# Mutating a nanobody against a DUF2934 protein

The target was a DUF2934 domain-containing protein from a Spirochaetales bacterium.

Target sequence: MAKKSVGSPKKTGTASSNPTRPTLEQLQEEIRAKAHEMYLRRISSGEPGDDLSDWLRAEAEIKQKYNL

Starting nanobody, numbered sequentially along its chain: QVQLQESGGGLVQAGGSLRLSCAASGGTSGINNMAWFRQAPGKAREFAAGISIGDGRTDYEDSVKGRFTISRDNAKNTMYLQMNSLKPEDTAVYYCAASQTLFLALIRSSRAADYWGKGTQVTVSS

Predicted starting complex, target first:
């Protein structure tokens, strides 16, 4: 029997692309993950930039995803 | 369009106090963090203090911590900077900045500010 330790349900309910506005915490978490992706892509491709640019681009992308 | 207007600058003796205000007007929805930056003569504009509009968390540059207090009156859309124990090295033009970033820590960089006031001069004489 699988153990559903998954505190996952700790209330985050749902990461959703629906029109429902996510909480600030959900947005920040998603942005953090996206910024990490952008960092990894940047260093692997040799593109110019720095940590701040990764964060700002990630934030812009996630805001567009939620029409914010 | 967001507009920011600073006030409260002036000339003060070392050890004295000033309180700066920054009134925000226009379409301020989407602004999540605000900050004070300062620019001393011949130097880059640098972060002094920041505040999160949502939860009121604050952040301070080390050189002002304990002497400056940032606060906000949400009903008036006005941010304040209480500056105590002023030193000559605090002499600068102080700028209000507002940012759509969701991360308070990011507003330490002027590159994360989306809107700027025109600045108010603070001069601390010895």
């Amino acid at each position: 029997m699988a153990k559903k330790s998954v505190g996952s349900p700790k209330k985050t309910g749902t990461a959703s692309s629906n029109p429902t506005r996510p909480t600030l915490e959900q947005l920040q978490e998603e942005i953090r993950a996206k910024a990490h992706e952008m960092y990894l892509r940047r260093i692997s491709s040799g593109e110019p930039g720095d940590d701040l640019s990764d964060w700002l681009r990630a934030e812009a992308e996630i805001k567009q995803k939620y029409n914010l | 369009q967001v507009q920011l207007q600073e006030s409260g600058g002036g000339l003060v003796q070392a050890g004295g106090s000033l309180r700066l205000s920054c009134a925000a007007s226009g379409g301020t929805s989407g602004i999540n963090n605000m900050a004070w930056f300062r620019q001393a003569p011949g130097k880059a504009r640098e972060f002094a203090a920041g505040i999160s509009i949502g939860d009121g968390r604050t952040d301070y540059e080390d050189s002002v911590k304990g002497r400056f207090t940032i606060s906000r009156d949400n009903a008036k859309n006005t941010m304040y900077l209480q500056m105590n124990s002023l030193k000559p090295e605090d002499t600068a033009v102080y700028y209000c900045a507002a940012s759509q970033t969701l991360f308070l820590a990011l507003i330490r960089s002027s590159r994360a500010a989306d809107y700027w006031g025109k600045g108010t001069q603070v001069t601390v004489s010895s």

Every structure and binding outcome described here was computed rather than measured.

## Step 1: T101Y+F103L+R111L

Binding was modelled for T101Y+F103L+R111L, which hurt it badly. In the starting design, the first template, these CDR3 residues had distinct jobs. T101 hydrogen-bonded to target E59, F103 lay against target Q28, I31, R32 and W55, and R111 formed a salt bridge with target D50 while touching L52. Leucine cannot make that bridge, a plausible cost, but the variant had no reliable pose to inspect.

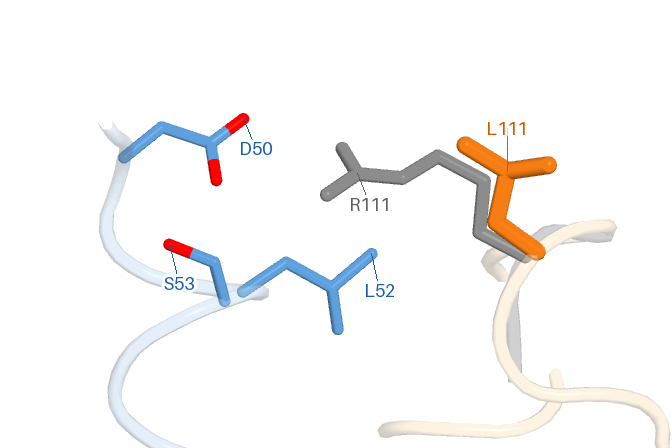
R111L overlaid on the template's pose, with the old side chain gray, the new one orange and target D50, L52 and S53 blue. These views use one predicted model apiece and draw its polar contacts as dashes; the text follows the consensus of the predictions, so the two can differ.

## Step 2: F103I+L106F+S109A

Predicted binding after F103I+L106F+S109A was far worse than the template's. Binder F103 and L106 had both rested on target W55, while S109 grazed target L52. Moving an aromatic ring from 103 to 106 may have spoiled the fit around the tryptophan, though the new contacts were uncertain.

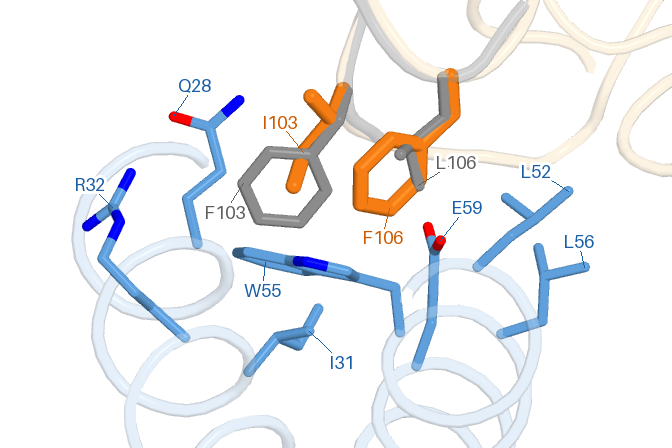
F103I+L106F overlaid on the template's pose, near target I31, L52 and W55.

## Step 3: T101Q+S109Y+A112W

The T101Q+S109Y+A112W variant seemed, in the prediction, to bind far less strongly than the template. T101 had bonded to target E59, and S109 and A112 had brushed target L52 and L56, respectively. All three side chains grew, so crowding could explain why no clear pose emerged.

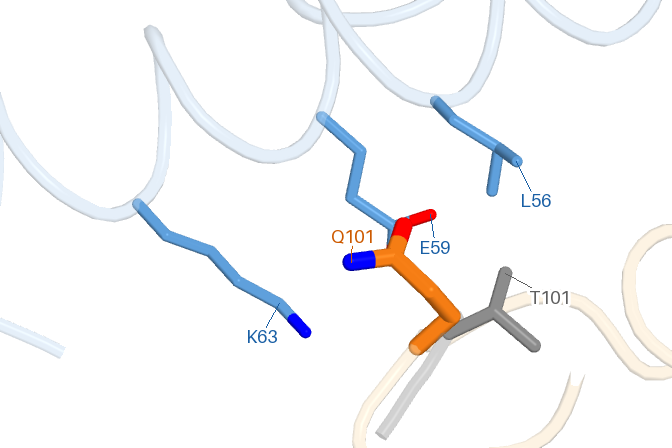
T101Q overlaid on the template's pose, beside target L56, E59 and K63.

## Step 4: T101N+L102Y+L106I+S109D

In short, the forecast for T101N+L102Y+L106I+S109D was much worse. Binder L102 had nestled among target L24, L27, E59 and K63, its backbone hydrogen-bonding to Q28 and E59. The other mutations altered partners of target E59 and W55 and put a charge near greasy L52. With no dependable pose, none could be singled out.

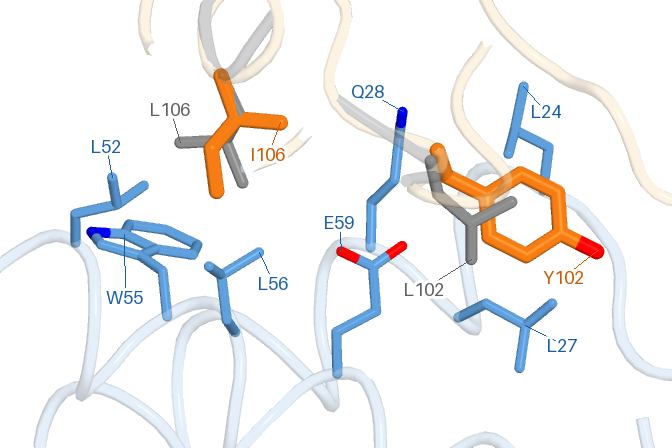
L102Y+L106I overlaid on the template's pose, near target L24, L27 and W55.

## Step 5: L102M+F103N+S109G+R111W

Carrying L102M+F103N+S109G+R111W, the modelled complex appeared far less stable than the template. Its arrangement was unclear, but the chemistry suggested two costs. Polar asparagine replaced the ring covering target I31 and W55, and tryptophan offered no positive charge to target D50.

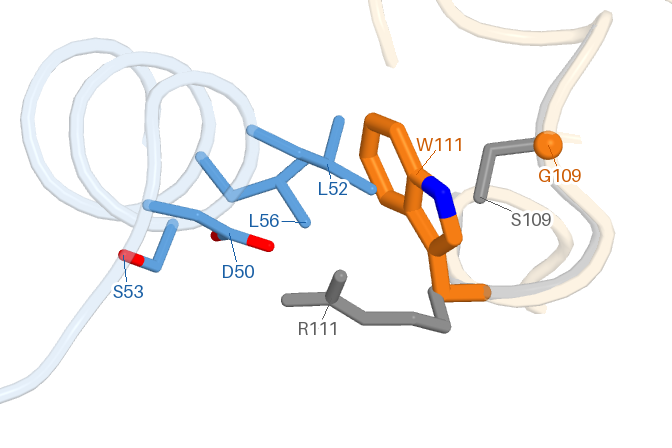
R111W+S109G overlaid on the template's pose, beside target D50, L52 and L56.

## Step 6: L102P+L106K+S109P

Modelling L102P+L106K+S109P showed a steep fall in expected binding. Both leucines had covered hydrophobic target surface, and the variant could not be placed reliably. Proline restricts the backbone and lacks an amide hydrogen, so it may have disrupted the backbone bonding at 102, while lysine put a charge beside target W55.

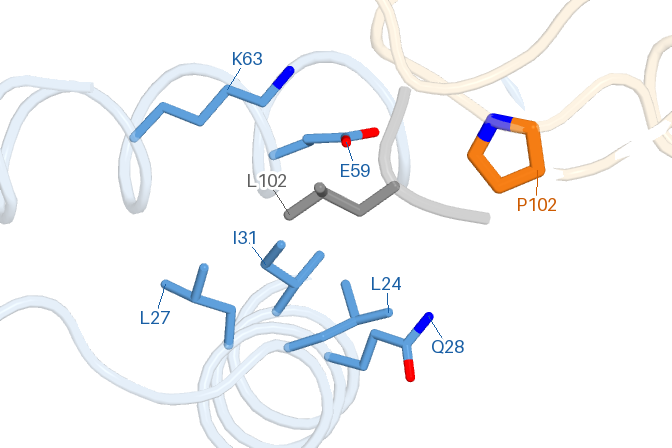
L102P overlaid on the template's pose, among target L27, Q28 and E59.

## Step 7: T101Y+L106V+S109N

After T101Y+L106V+S109N, computed binding was much poorer than the template's. A bulky ring replaced the small hydroxyl partner of target E59, and valine shortened the side chain reaching target W55. Either might have mattered, but no trustworthy pose showed which.

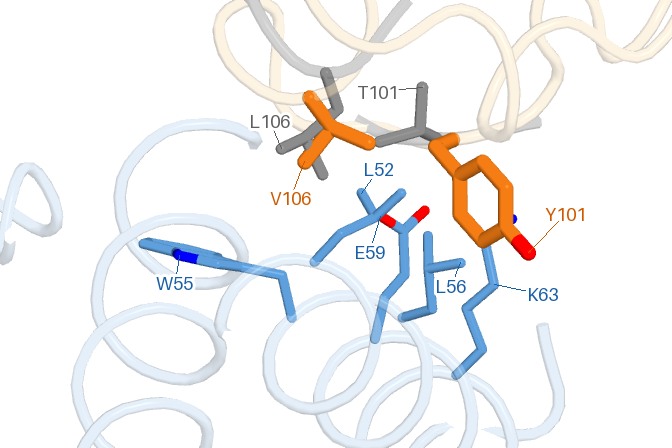
L106V+T101Y with target L52, W55 and E59.

## Step 8: T101I+L102M+F103Y+S109E

The T101I+L102M+F103Y+S109E variant was predicted to bind far more weakly than the template. Isoleucine removed the hydroxyl that suited target E59, while tyrosine added one near target I31 and W55, and glutamate brought charge toward L52. Mismatched polarity was a possible cause, although the pose was unresolved.

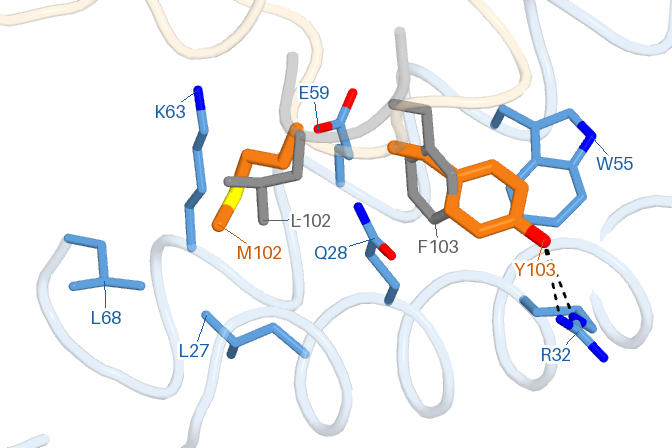
L102M+F103Y with target L27, Q28, R32 and W55.

## Step 9: Q100T+T101S+L102Y

In a word, the prediction for Q100T+T101S+L102Y was better. T100 kept the backbone hydrogen bond to target K63 and added a side-chain bond to it, while S101 preserved the bond to target E59. Y102 retained the leucine's contacts and also reached target I31.

The larger ring probably filled this hydrophobic site more fully, though the credit belonged to the group. L102Y had also been in the losing step 4, so its companions evidently mattered. This variant became the template.

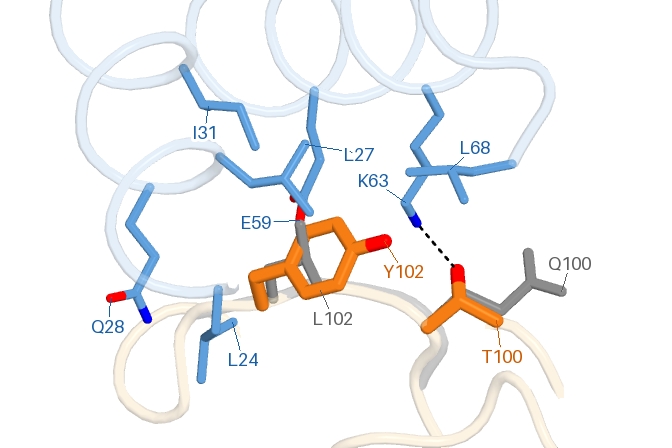
L102Y+Q100T among target L24, L27, I31 and K63.

## Step 10: T100E+Y102L+R111V

With T100E+Y102L+R111V, the predicted complex looked much less stable than the new template. The mutations removed the hydroxyl bonded to target K63, the ring reaching target I31 and the charge paired with target D50. No convincing pose remained. Since the starting design had held a pose with leucine at 102, that reversal alone seemed an unlikely explanation.

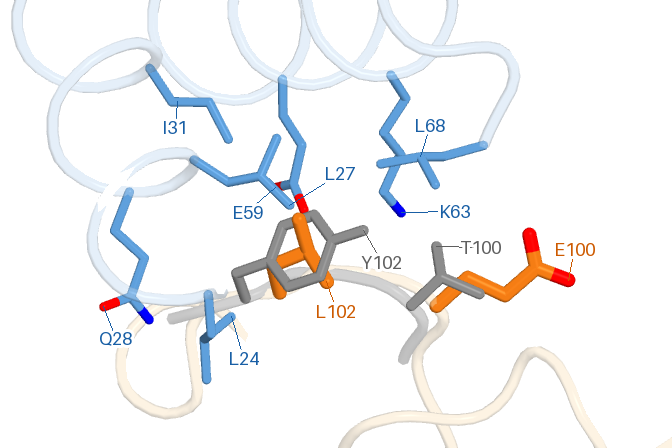
Y102L+T100E with target I31, E59 and K63.

## Step 11: Y102F+F103Y+L106I+R111Y

Binding was computed for Y102F+F103Y+L106I+R111Y, which weakened it greatly. Three swaps were chemically mild, though they reshaped the surface facing target I31 and W55. R111Y gave up the salt bridge to target D50, making it a suspect, but the structure was too uncertain to confirm that.

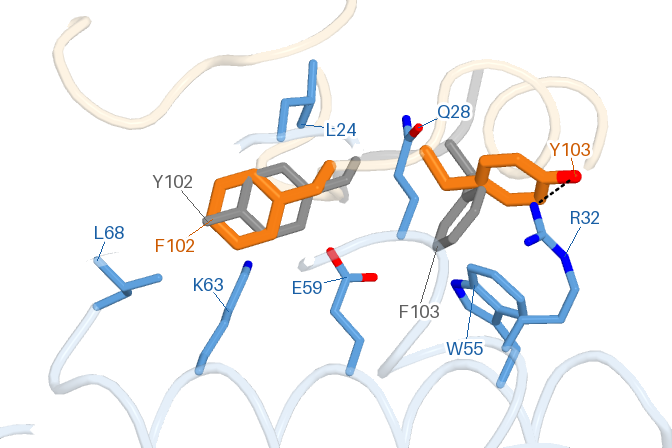
Y102F+F103Y with target L24, Q28 and W55.

## Step 12: R57S+S101T+Y102L

Expected binding after R57S+S101T+Y102L was worse than the template's. T101 still bonded to target E59, and binder position 57, in CDR2, had no lasting contact before or after. L102 kept its backbone bonds but no longer packed against target I31 or E59, and F103 lost touch with target R32. The thinner packing supported a preference for tyrosine at 102, without isolating it.

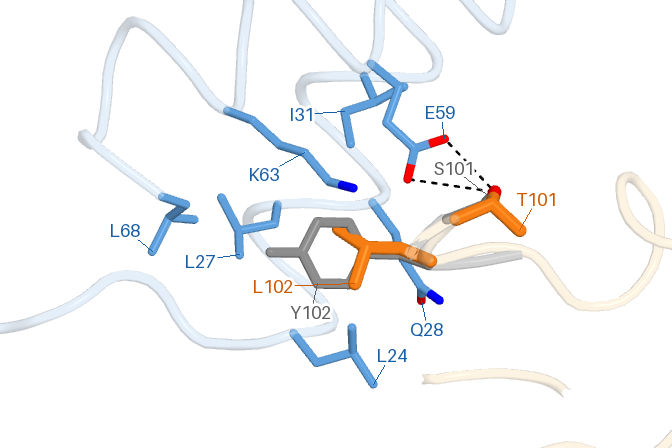
Y102L+S101T among target L27, I31 and E59.

## Step 13: R57K+F103I+I107L+D114N

The R57K+F103I+I107L+D114N variant seemed, as modelled, to bind more strongly than the template. I103 held on to target Q28, I31 and W55 but let go of R32. The other three positions made no persistent target contact in either design.

Elsewhere, binder D55 in CDR2 met target L24, L106 gained target L52, and Y102 traded packing against target E59 for L68. A smaller hydrophobic residue at 103 may have let the loops settle differently, but F103I had also appeared in the losing step 2, and indirect effects of the other mutations were possible. All four were carried into the new template.

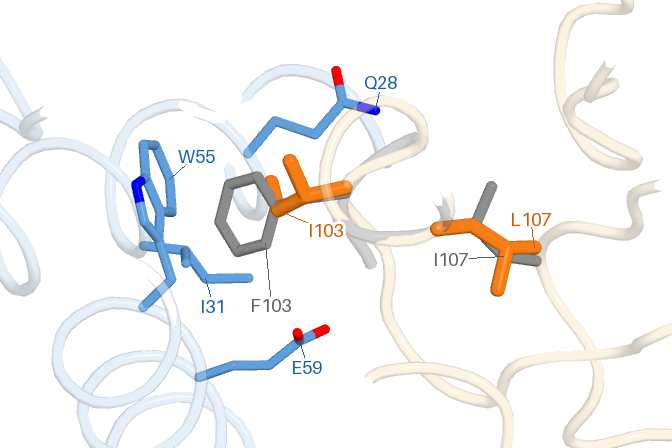
F103I+I107L near target Q28, I31 and W55, with the old binder overlaid on the new pose.

## Step 14: S101Y+A105M+R108Y

The computed verdict on S101Y+A105M+R108Y was much worse. S101 had bonded to target E59, A105 had skimmed target V6, and R108 had leaned on target K4. As in steps 1 and 7, a variant with tyrosine at 101 lacked a credible pose, suggesting limited room there.

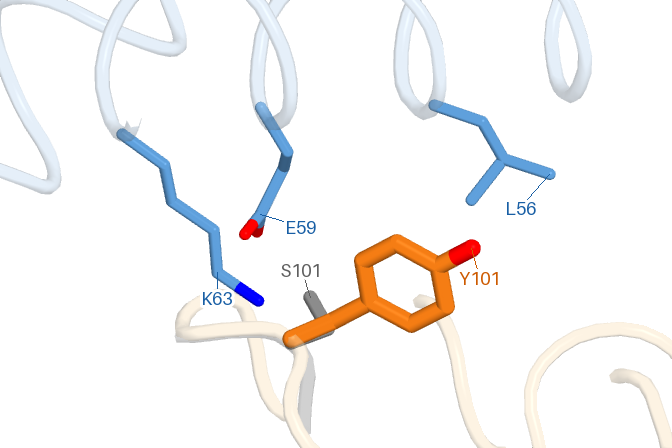
S101Y beside target L56, E59 and K63.

## Step 15: D55L+Y102W+A105S+R111Y

Carrying D55L+Y102W+A105S+R111Y, the complex was predicted to be far less stable than the template. Binder D55 and Y102 had shared target L24, and tryptophan may have been too large for the tyrosine's site. The charge facing target D50 was also gone, and without a firm pose these costs could not be separated.

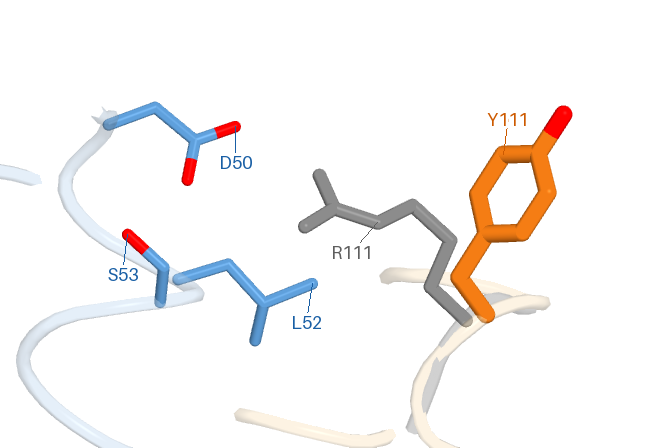
R111Y overlaid on the template's pose, beside target D50, L52 and S53.

## Step 16: Y102N+R108S+R111S

Evaluating Y102N+R108S+R111S gave a large drop in predicted binding. Short polar side chains replaced the ring among target L24, L27 and I31 and the arginines reaching target K4 and D50. They probably could not span those gaps, and no well-defined pose emerged.

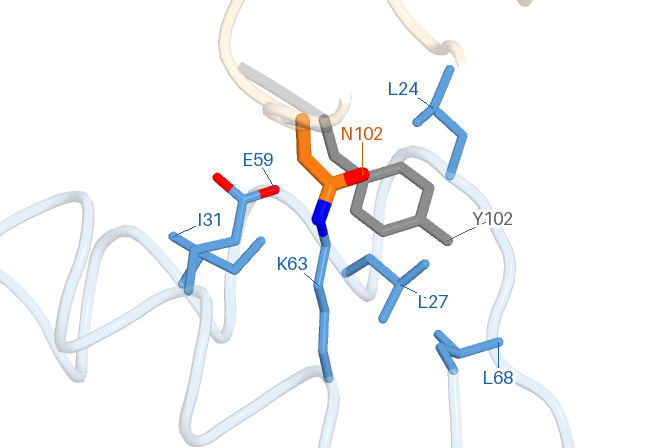
Y102N overlaid on the template's pose, among target L24, L27, I31 and L68.

## The final design: R57K+Q100T+T101S+L102Y+F103I+I107L+D114N

The best design came from step 13 and included the mutations of step 9. Its predicted binding was far better than the start's, with moderate confidence in the modelled interface.

Final sequence: QVQLQESGGGLVQAGGSLRLSCAASGGTSGINNMAWFRQAPGKAREFAAGISIGDGKTDYEDSVKGRFTISRDNAKNTMYLQMNSLKPEDTAVYYCAASTSYILALLRSSRAANYWGKGTQVTVSS

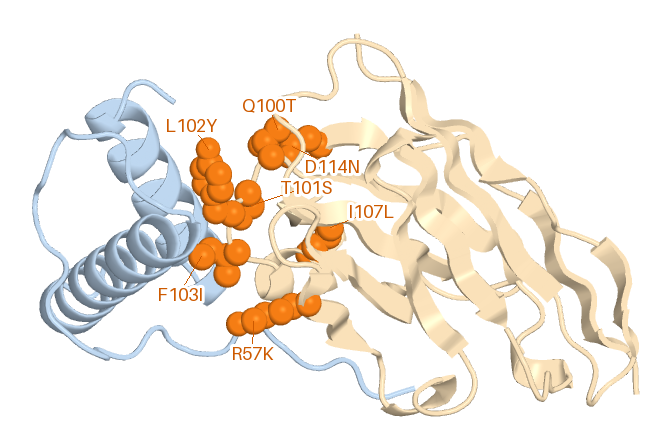
The whole final complex, with the target pale blue, the binder pale orange and side chains that differ from the start as orange spheres.

## What this target wants

The predictions favored an interface carried by CDR3, with a hydrophobic center. Tyrosine at 102 lay among target L24, L27, I31, K63 and L68, its backbone bonded to Q28 and E59. Isoleucine at 103 covered target Q28, I31 and W55, so a ring was not required there, and leucine at 106 met target V6, L52 and W55.

Around that center, they favored small hydroxyl residues at 100 and 101, for target K63 and E59, and arginine at 111 for target D50. Binder D55 and R108 added contacts with target L24 and K4, respectively.

The predictions argued against replacing R111 or L106, putting anything larger than threonine at 101, or using proline or a short polar residue at 102. Every variant that changed S109 also lost, despite its faint contact. Because mutations always came in groups, these warnings reflect patterns across combinations rather than isolated effects.